# Mutating a nanobody against a SpoVT-AbrB domain-containing protein

The target is a SpoVT-AbrB domain-containing protein: MKATGIVRRIDDLGRVVIPKEIRRTLRIREGDPLEIFVDREGEVILKKYSPIGELGDFAKEYADSLYEATGHIACIADRDVIIAVSGASKKEYLNKPIWSSIEQAMAERKTVQLKAGEGKPDEDEEHVKLTSQVAAPIIAEGDPIGAVILMSKDPNVKMGDLELKLVETAAGFLAKQMEQ

The starting nanobody, numbered sequentially rather than by an antibody scheme: EVQLVESGGGLVQPGGSLRLSCAASGFPLVLALMSWVRQAPGKGLEWIGRIILDEVIDYNPSLKSLVTISRDNSKNTLYLQMNSLRAEDTATYYCAKGRNAQGLGPSYISALSYWGQGTTVTVSS

Co-folded model of the target and the binder:
């Protein structure tokens, strides 16, 4: 926890401004949902609300099932970070920022397939660039809220029609979970 | 936690048909590599077939003409349709969840990690 030295007054409607520098640093945009927590010391905590993050154990179940069925690294992402991984080191992937294929899948609202080395050289980390991938966006009520990814570091592995159908099916089911 | 519950077994006459069900919970059935396996009294395990999504990957060649595997995503349930049943089809039938594995028969059975308790089918005159 970092002290900012910033003091703000609450108004008569209970509103307080989050300074724009903090909003920029944390990637909080107009309209973004924030979840409000109160701890035992009486502190008010605001966190970015991640709809897919609430599915925590379900996201892990989906990643595990995808890994078990295919043998490929499986990841589930929200709009900002990887929230579940199976078949690879959690240290390498979990809670890391989303990468170019995920951003593309969400922006274009369609499944993206990349061969190893096809990612953006200046933006993606080396271990991501060295993988072949398929990424399908999770679309809930028209909005991209995350993605499902299968990936492999093995140059002899081909991502084919089965992998495409699996990520798209998983994305569809996760989207339905959020709409209920 | 993964749970698999088979049902639909019972006594059936030779030449009859039966549909077994496997209710799944604790995981997304549609994404899982699922199998039907059977064990006749006093015999070893015999694989029947494997399914992922809505596509059967393979059937045991000796059973292929007698069985059909399917699933219903809305009920999270796997099915085994059996036709033209014979006395030798008397067995306990299991559904199972496993890893992707090469080969058929013993190699695939060893990759099955989660099993139901089974449902018994008796084919008798």
């Amino acid at each position: 926890m970092k002290a900012t030295g910033i003091v703000r007054r609450i108004d008569d409607l209970g509103r307080v401004v989050i300074p724009k520098e903090i909003r920029r640093t944390l990637r909080i945009r107009e309209g973004d949902p924030l979840e409000i927590f109160v701890d035992r010391e009486g502190e008010v905590i605001l966190k970015k609300y991640s709809p897919i993050g609430e599915l925590g154990d379900f996201a892990k179940e989906y990643a595990d099932s995808l890994y078990e069925a295919t043998g490929h690294i499986a990841c589930i992402a929200d709009r900002d970070v990887i929230i579940a991984v199976s078949g690879a080191s959690k240290k390498e992937y979990l809670n890391k920022p989303i990468w170019s294929s995920i951003e593309q899948a969400m922006a274009e609202r369609k499944t993206v397939q990349l061969k190893a080395g096809e990612g953006k050289p200046d933006e993606d980390e080396e271990h991501v660039k060295l993988t072949s991938q398929v990424a399908a966006p999770i679309i809930a009520e028209g909005d991209p809220i995350g993605a499902v990814i299968l990936m492999s570091k093995d140059p002899n592995v081909k991502m084919g029609d089965l992998e495409l159908k699996l990520v798209e099916t998983a994305a569809g089911f996760l989207a339905k979970q959020m709409e209920q | 936690e993964v749970q698999l519950v088979e049902s639909g077994g019972g006594l059936v006459q030779p030449g009859g048909s039966l549909r077994l069900s496997c209710a799944a919970s604790g995981f997304p059935l549609v994404l899982a590599l699922m199998s039907w396996v059977r064990q006749a009294p006093g015999k070893g395990l015999e694989w029947i077939g494997r399914i992922i999504l809505d596509e059967v990957i393979d059937y045991n060649p000796s059973l292929k003409s007698l069985v059909t595997i399917s699933r219903d995503n809305s009920k999270n349930t796997l099915y085994l349709q059996m036709n033209s049943l014979r006395a030798e089809d008397t067995a306990t039938y299991y559904c199972a969840k496993g890893r992707n594995a090469q080969g058929l028969g013993p190699s695939y059975i060893s990759a099955l990690s989660y099993w139901g308790q089974g449902t018994t089918v008796t084919v008798s005159s």

Every structure and every effect on binding described here is computed, not measured.

## 1. G26S/L31F/E55Q

In the nanobody's CDR1, G26 grazes target E61, while L31 nestles against the target's helical residues Y62, L66, T169 and A170. In CDR2, E55 forms a salt bridge with target K165.

The mutant underperforms in silico, so the start remains the working design. S26 has no lasting contact, F31 trades target T169 for S65, and Q55 only brushes target L162. Losing the charge pair and crowding the interface with a ring are both plausible costs, but they cannot be separated here.

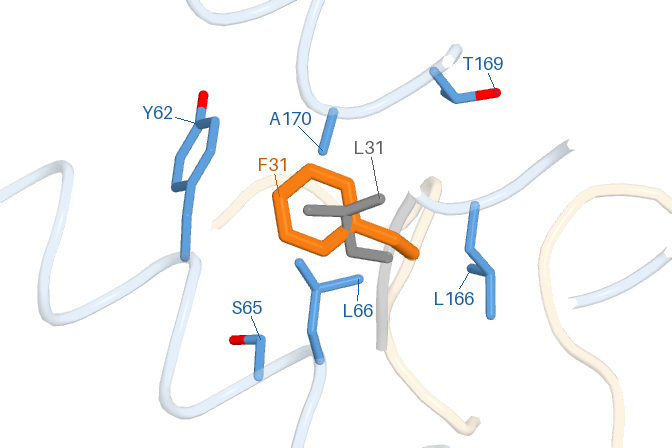
L31F beside target Y62, S65, L66, L166, T169 and A170, with the old side chain gray, the new one orange and target residues blue. Throughout, dashed lines are the polar contacts of just the one model drawn; the text follows the consensus of the predictions, so the two can differ.

## 2. I57L/N100M

I57 in CDR2 makes no consistent contact with the target. N100 in CDR3 shares a backbone-to-backbone hydrogen bond with target E68.

This pair is predicted to bind better and joins the working design. L57 also lacks a regular partner, while the backbone of M100 bonds to target A69 instead. The loop may settle a little differently, though either mutation could account for the gain.

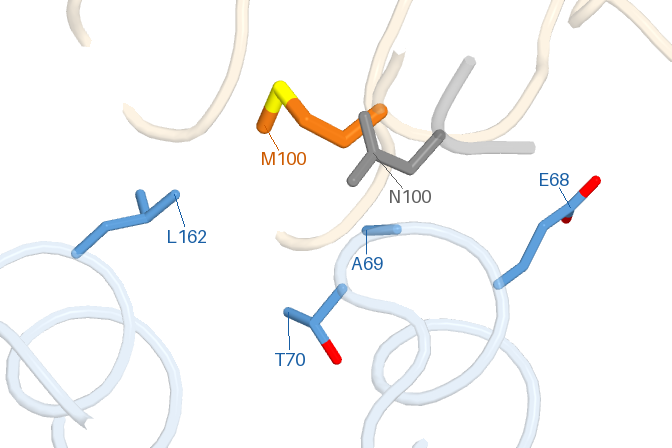
N100M with target E68, A69, T70 and L162.

## 3. L53F

L53 in CDR2 lies against target K165, L166 and T169.

Phenylalanine here is predicted to be very harmful, and leucine stays. F53 keeps those neighbors and adds target L162, but the nanobody's L31 loses touch with target L66. The bulkier ring may gain its contact at the expense of packing nearby.

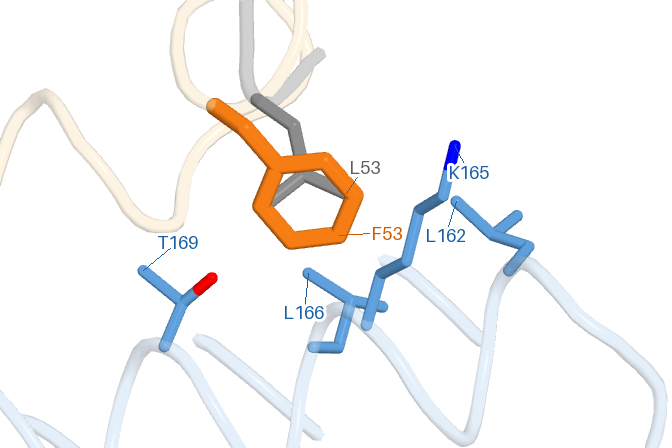
L53F with target L162, K165, L166 and T169.

## 4. P28I/L29F/M100N

In CDR1, P28 rests on target E61, Y62 and S65, and L29 has no stable contact. M100 in CDR3, which returns to asparagine, bonds to the backbone of target A69.

The mutant outperforms the working design in silico and replaces it. I28 keeps proline's partners, and F29 stays off the target. N100 regains the backbone bond to target E68 and leans on T70, while the nanobody's L31 picks up target S65. A better-seated CDR1 could explain this, but the comparison credits only the combination.

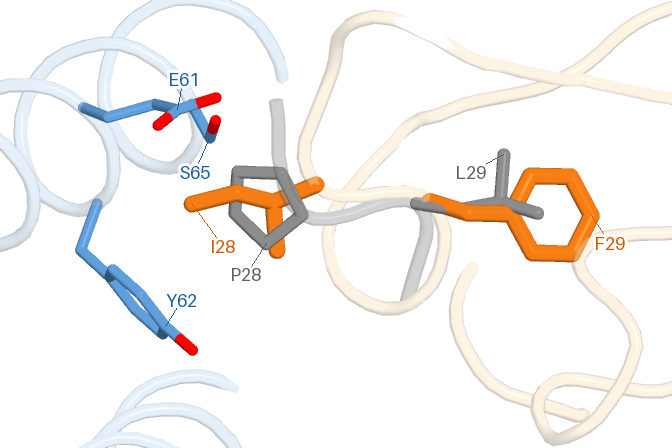
P28I and L29F with target E61, Y62 and S65.

## 5. L31V

The nanobody's L31 now touches target Y62, S65, L66, T169 and A170, bridging two helical stretches.

With valine, the design is predicted to bind far worse, so L31 is kept. V31 gains target L166 but gives up Y62 and T169. Elsewhere, nanobody I28 and K97 add interactions with target S65 and E68, respectively, while nanobody N100 loses its backbone bond to E68. Valine is probably too short to span this site without the interface shifting around it.

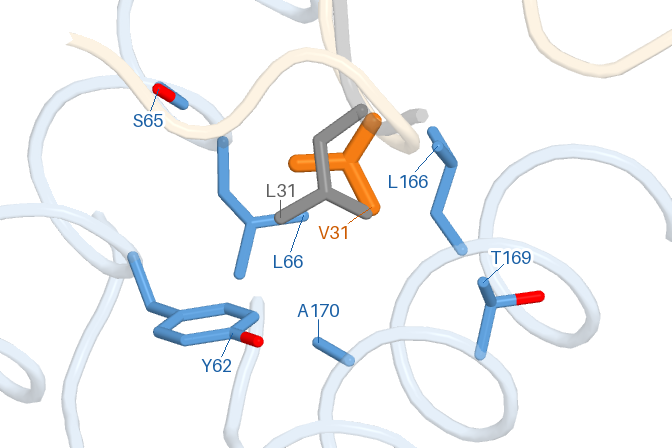
L31V among target Y62, S65, L66, L166, T169 and A170.

## 6. I28M/L53D

I28 in CDR1 contacts target E61, Y62 and S65, and L53 in CDR2 contacts target K165, L166 and T169.

The pair underperforms badly in silico and is dropped. The nanobody can no longer be placed reliably on the target, leaving no new contacts to interpret. Burying a charged aspartate against target L166 could be costly even with K165 nearby, although methionine may share the blame.

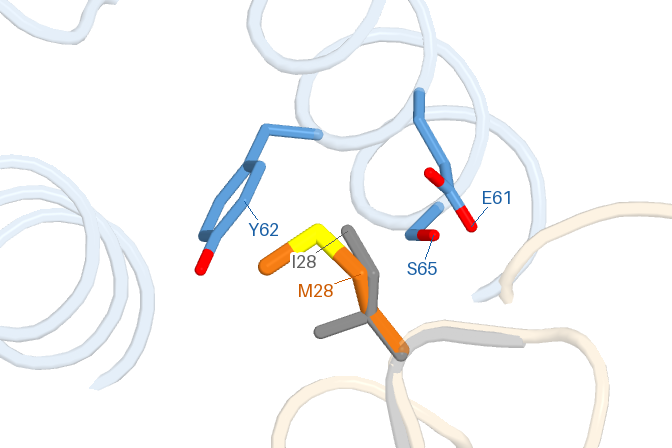
I28M laid onto the earlier design's pose, with target E61, Y62 and S65.

## 7. I28P/L31F/N100P

The nanobody's I28 sits against target E61, Y62 and S65, and its L31 against target Y62, S65, L66, T169 and A170. Its N100 bonds to the backbone of target E68 and touches T70.

Together, these mutations are predicted to be very harmful, and none is kept. No trustworthy binding arrangement emerges. Proline restricts the backbone and cannot donate a backbone hydrogen bond, so it might disturb both loops, and phenylalanine may be too large for position 31.

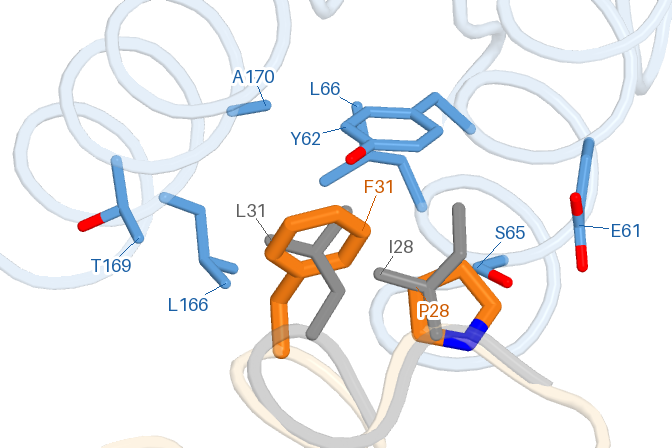
L31F and I28P with target E61, Y62, S65, L66, L166, T169 and A170.

## 8. I52V

I52 in CDR2 meets two target leucines, L162 and L166. Valine has the same branching with one carbon fewer.

Predicted binding gets worse, so isoleucine remains. V52 still reaches both leucines, while the nanobody's L53 shifts from target T169 toward L162. The smaller side chain probably fills this hydrophobic patch less snugly.

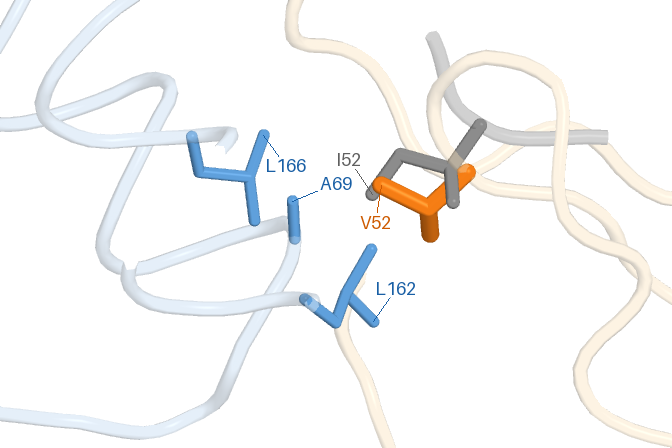
I52V with target A69, L162 and L166.

## 9. L53F

This mutation recurs in a design that now carries I28, F29 and N100. The nanobody's L53 still rests on target K165, L166 and T169.

The mutant is predicted to bind far worse and is set aside. This time its position on the target is too uncertain to read contacts from. A large penalty in both backgrounds suggests that the site suits leucine's size and shape, and that being hydrophobic is not enough.

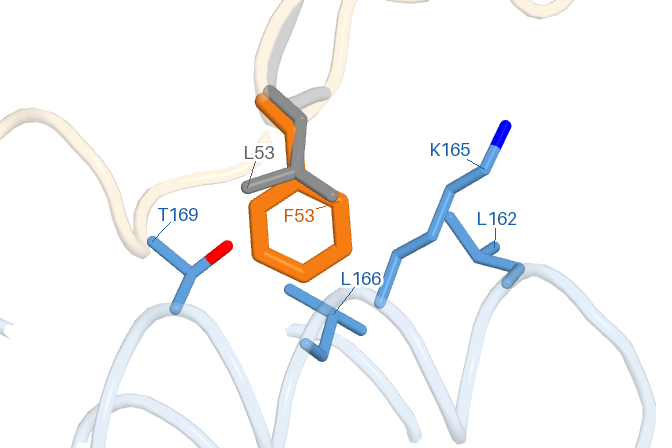
L53F laid onto the earlier design's pose, with target L162, K165, L166 and T169.

## 10. L104D

L104 is a hydrophobic CDR3 residue with no persistent target contact.

Aspartate is predicted to be helpful and is carried forward. D104 does not engage the target either, so contacts do not explain the gain. A charged side chain may simply be more comfortable if this position faces water.

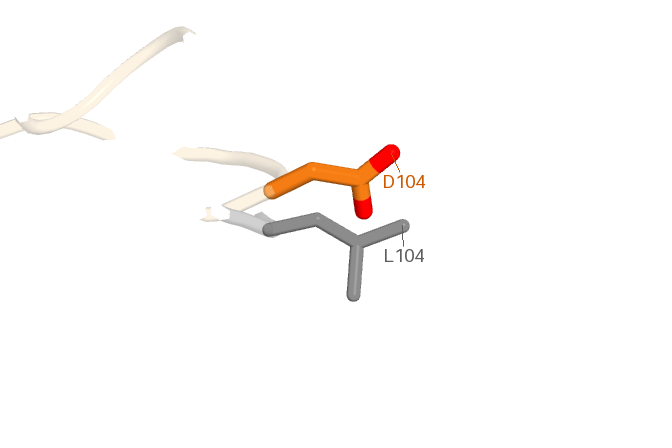
L104D, with no target residue close enough to be drawn.

## 11. I28P

In the current working design, I28 of CDR1 touches target E61 and Y62.

Restoring the starting proline underperforms in silico, and I28 stays. P28 touches both residues and target S65 as well, so lost partners are not the explanation. Proline's rigid backbone may suit the loop less well, or isoleucine may fit more closely against target Y62.

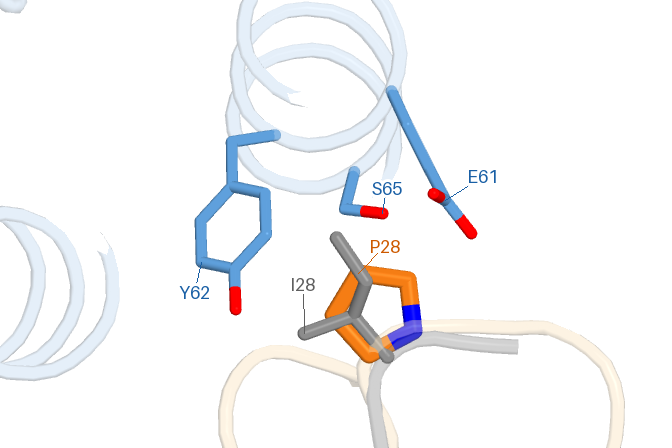
I28P with target E61, Y62 and S65.

## 12. S113D

S113, near the end of CDR3, makes only glancing contact with target E68.

The mutant is predicted to bind better and becomes the working design. D113 holds no regular contact with the target, so no new interaction accounts for the result. An effect on loop shape or overall charge is possible.

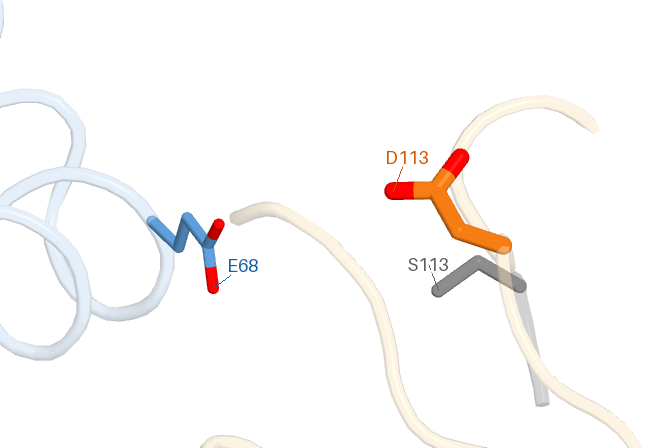
S113D with target E68.

## 13. I28P

Proline replaces the nanobody's I28 again, now with D113 present. The isoleucine still lies against target E61 and Y62.

The mutation is predicted to be harmful and is not adopted. As before, P28 contacts target E61, Y62 and S65. Two isolated comparisons now favor isoleucine, suggesting that P28I contributes to the gain in mutant 4.

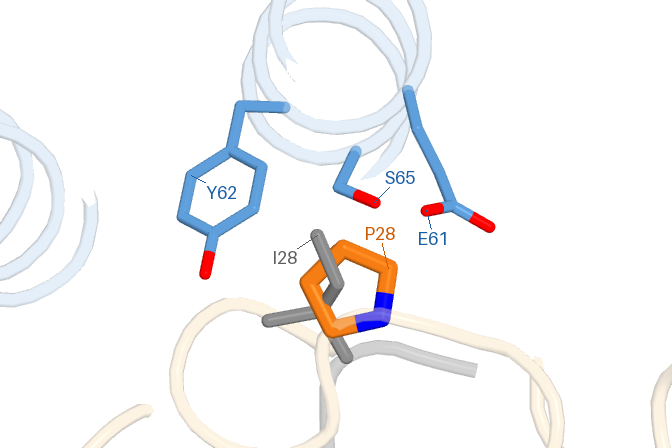
I28P beside target E61, Y62 and S65.

## 14. V30L

V30 in CDR1 tucks against target T169 and F173. Leucine adds a carbon and branches farther from the backbone.

This mutant underperforms in silico, leaving valine in place. L30 keeps both partners, but the nanobody's L31 loses target T169. The longer side chain may crowd its neighbor away from a residue they share.

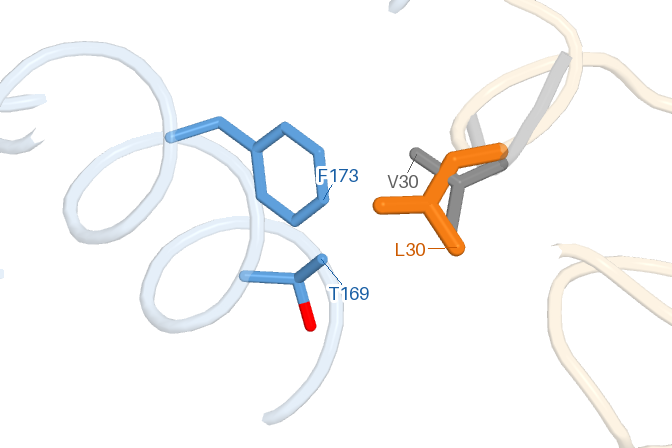
V30L with target T169 and F173.

## 15. L57V

L57 in CDR2 now just skims target L162.

Valine is predicted to be harmless but brings no clear benefit, so the working design keeps leucine. V57 has no lasting contact, and the nanobody's I52 loses target A69. Position 57 seems peripheral enough to tolerate a smaller side chain.

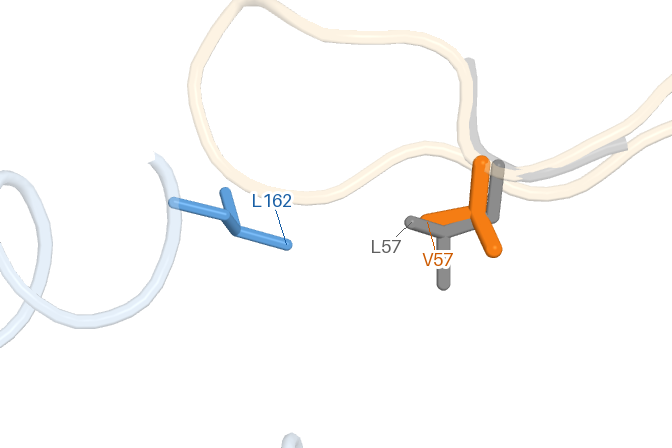
L57V with target L162.

## What this target wants from a binder

The best design is mutant 12, which carries P28I/L29F/I57L/L104D/S113D relative to the start. It is predicted to bind far better than the start, with a confidently modelled interface.

Its sequence: EVQLVESGGGLVQPGGSLRLSCAASGFIFVLALMSWVRQAPGKGLEWIGRIILDEVLDYNPSLKSLVTISRDNSKNTLYLQMNSLRAEDTATYYCAKGRNAQGDGPSYISALDYWGQGTTVTVSS

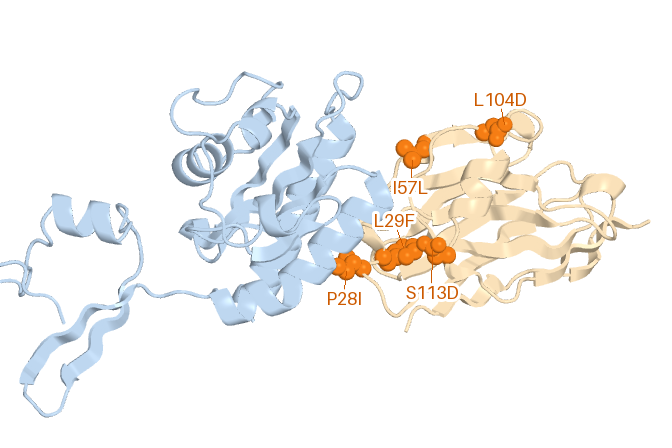
The final complex, with the target pale blue, the nanobody pale orange and side chains that differ from the start as orange spheres.

The predictions favor closely fitted aliphatic side chains against the target's helices. In CDR1, that means isoleucine at 28 against target E61 and Y62, valine at 30 against target T169 and F173, and leucine at 31 spanning target Y62, S65, L66, T169 and A170. Nanobody L33 adds a contact with target A69. In CDR2, I52 and L53 together cover target L162 and L166.

Polar contacts complete the modelled interface. Nanobody E55 and K97 form salt bridges with target K165 and E68, respectively, and nanobody N100 hydrogen-bonds to the target backbone at E68 and T70. None of these is mutated alone, so their individual value is uncertain. Away from direct contact, the predictions favor aspartate at 104 and 113 and accept leucine or valine at 57.

Above all, they argue against shrinking L31 to valine or enlarging L53 to phenylalanine. Proline at 28, leucine at 30 and valine at 52 carry smaller but clear predicted costs. Phenylalanine at 31, aspartate at 53 and proline at 100 are also suspect, though they appear only alongside other mutations.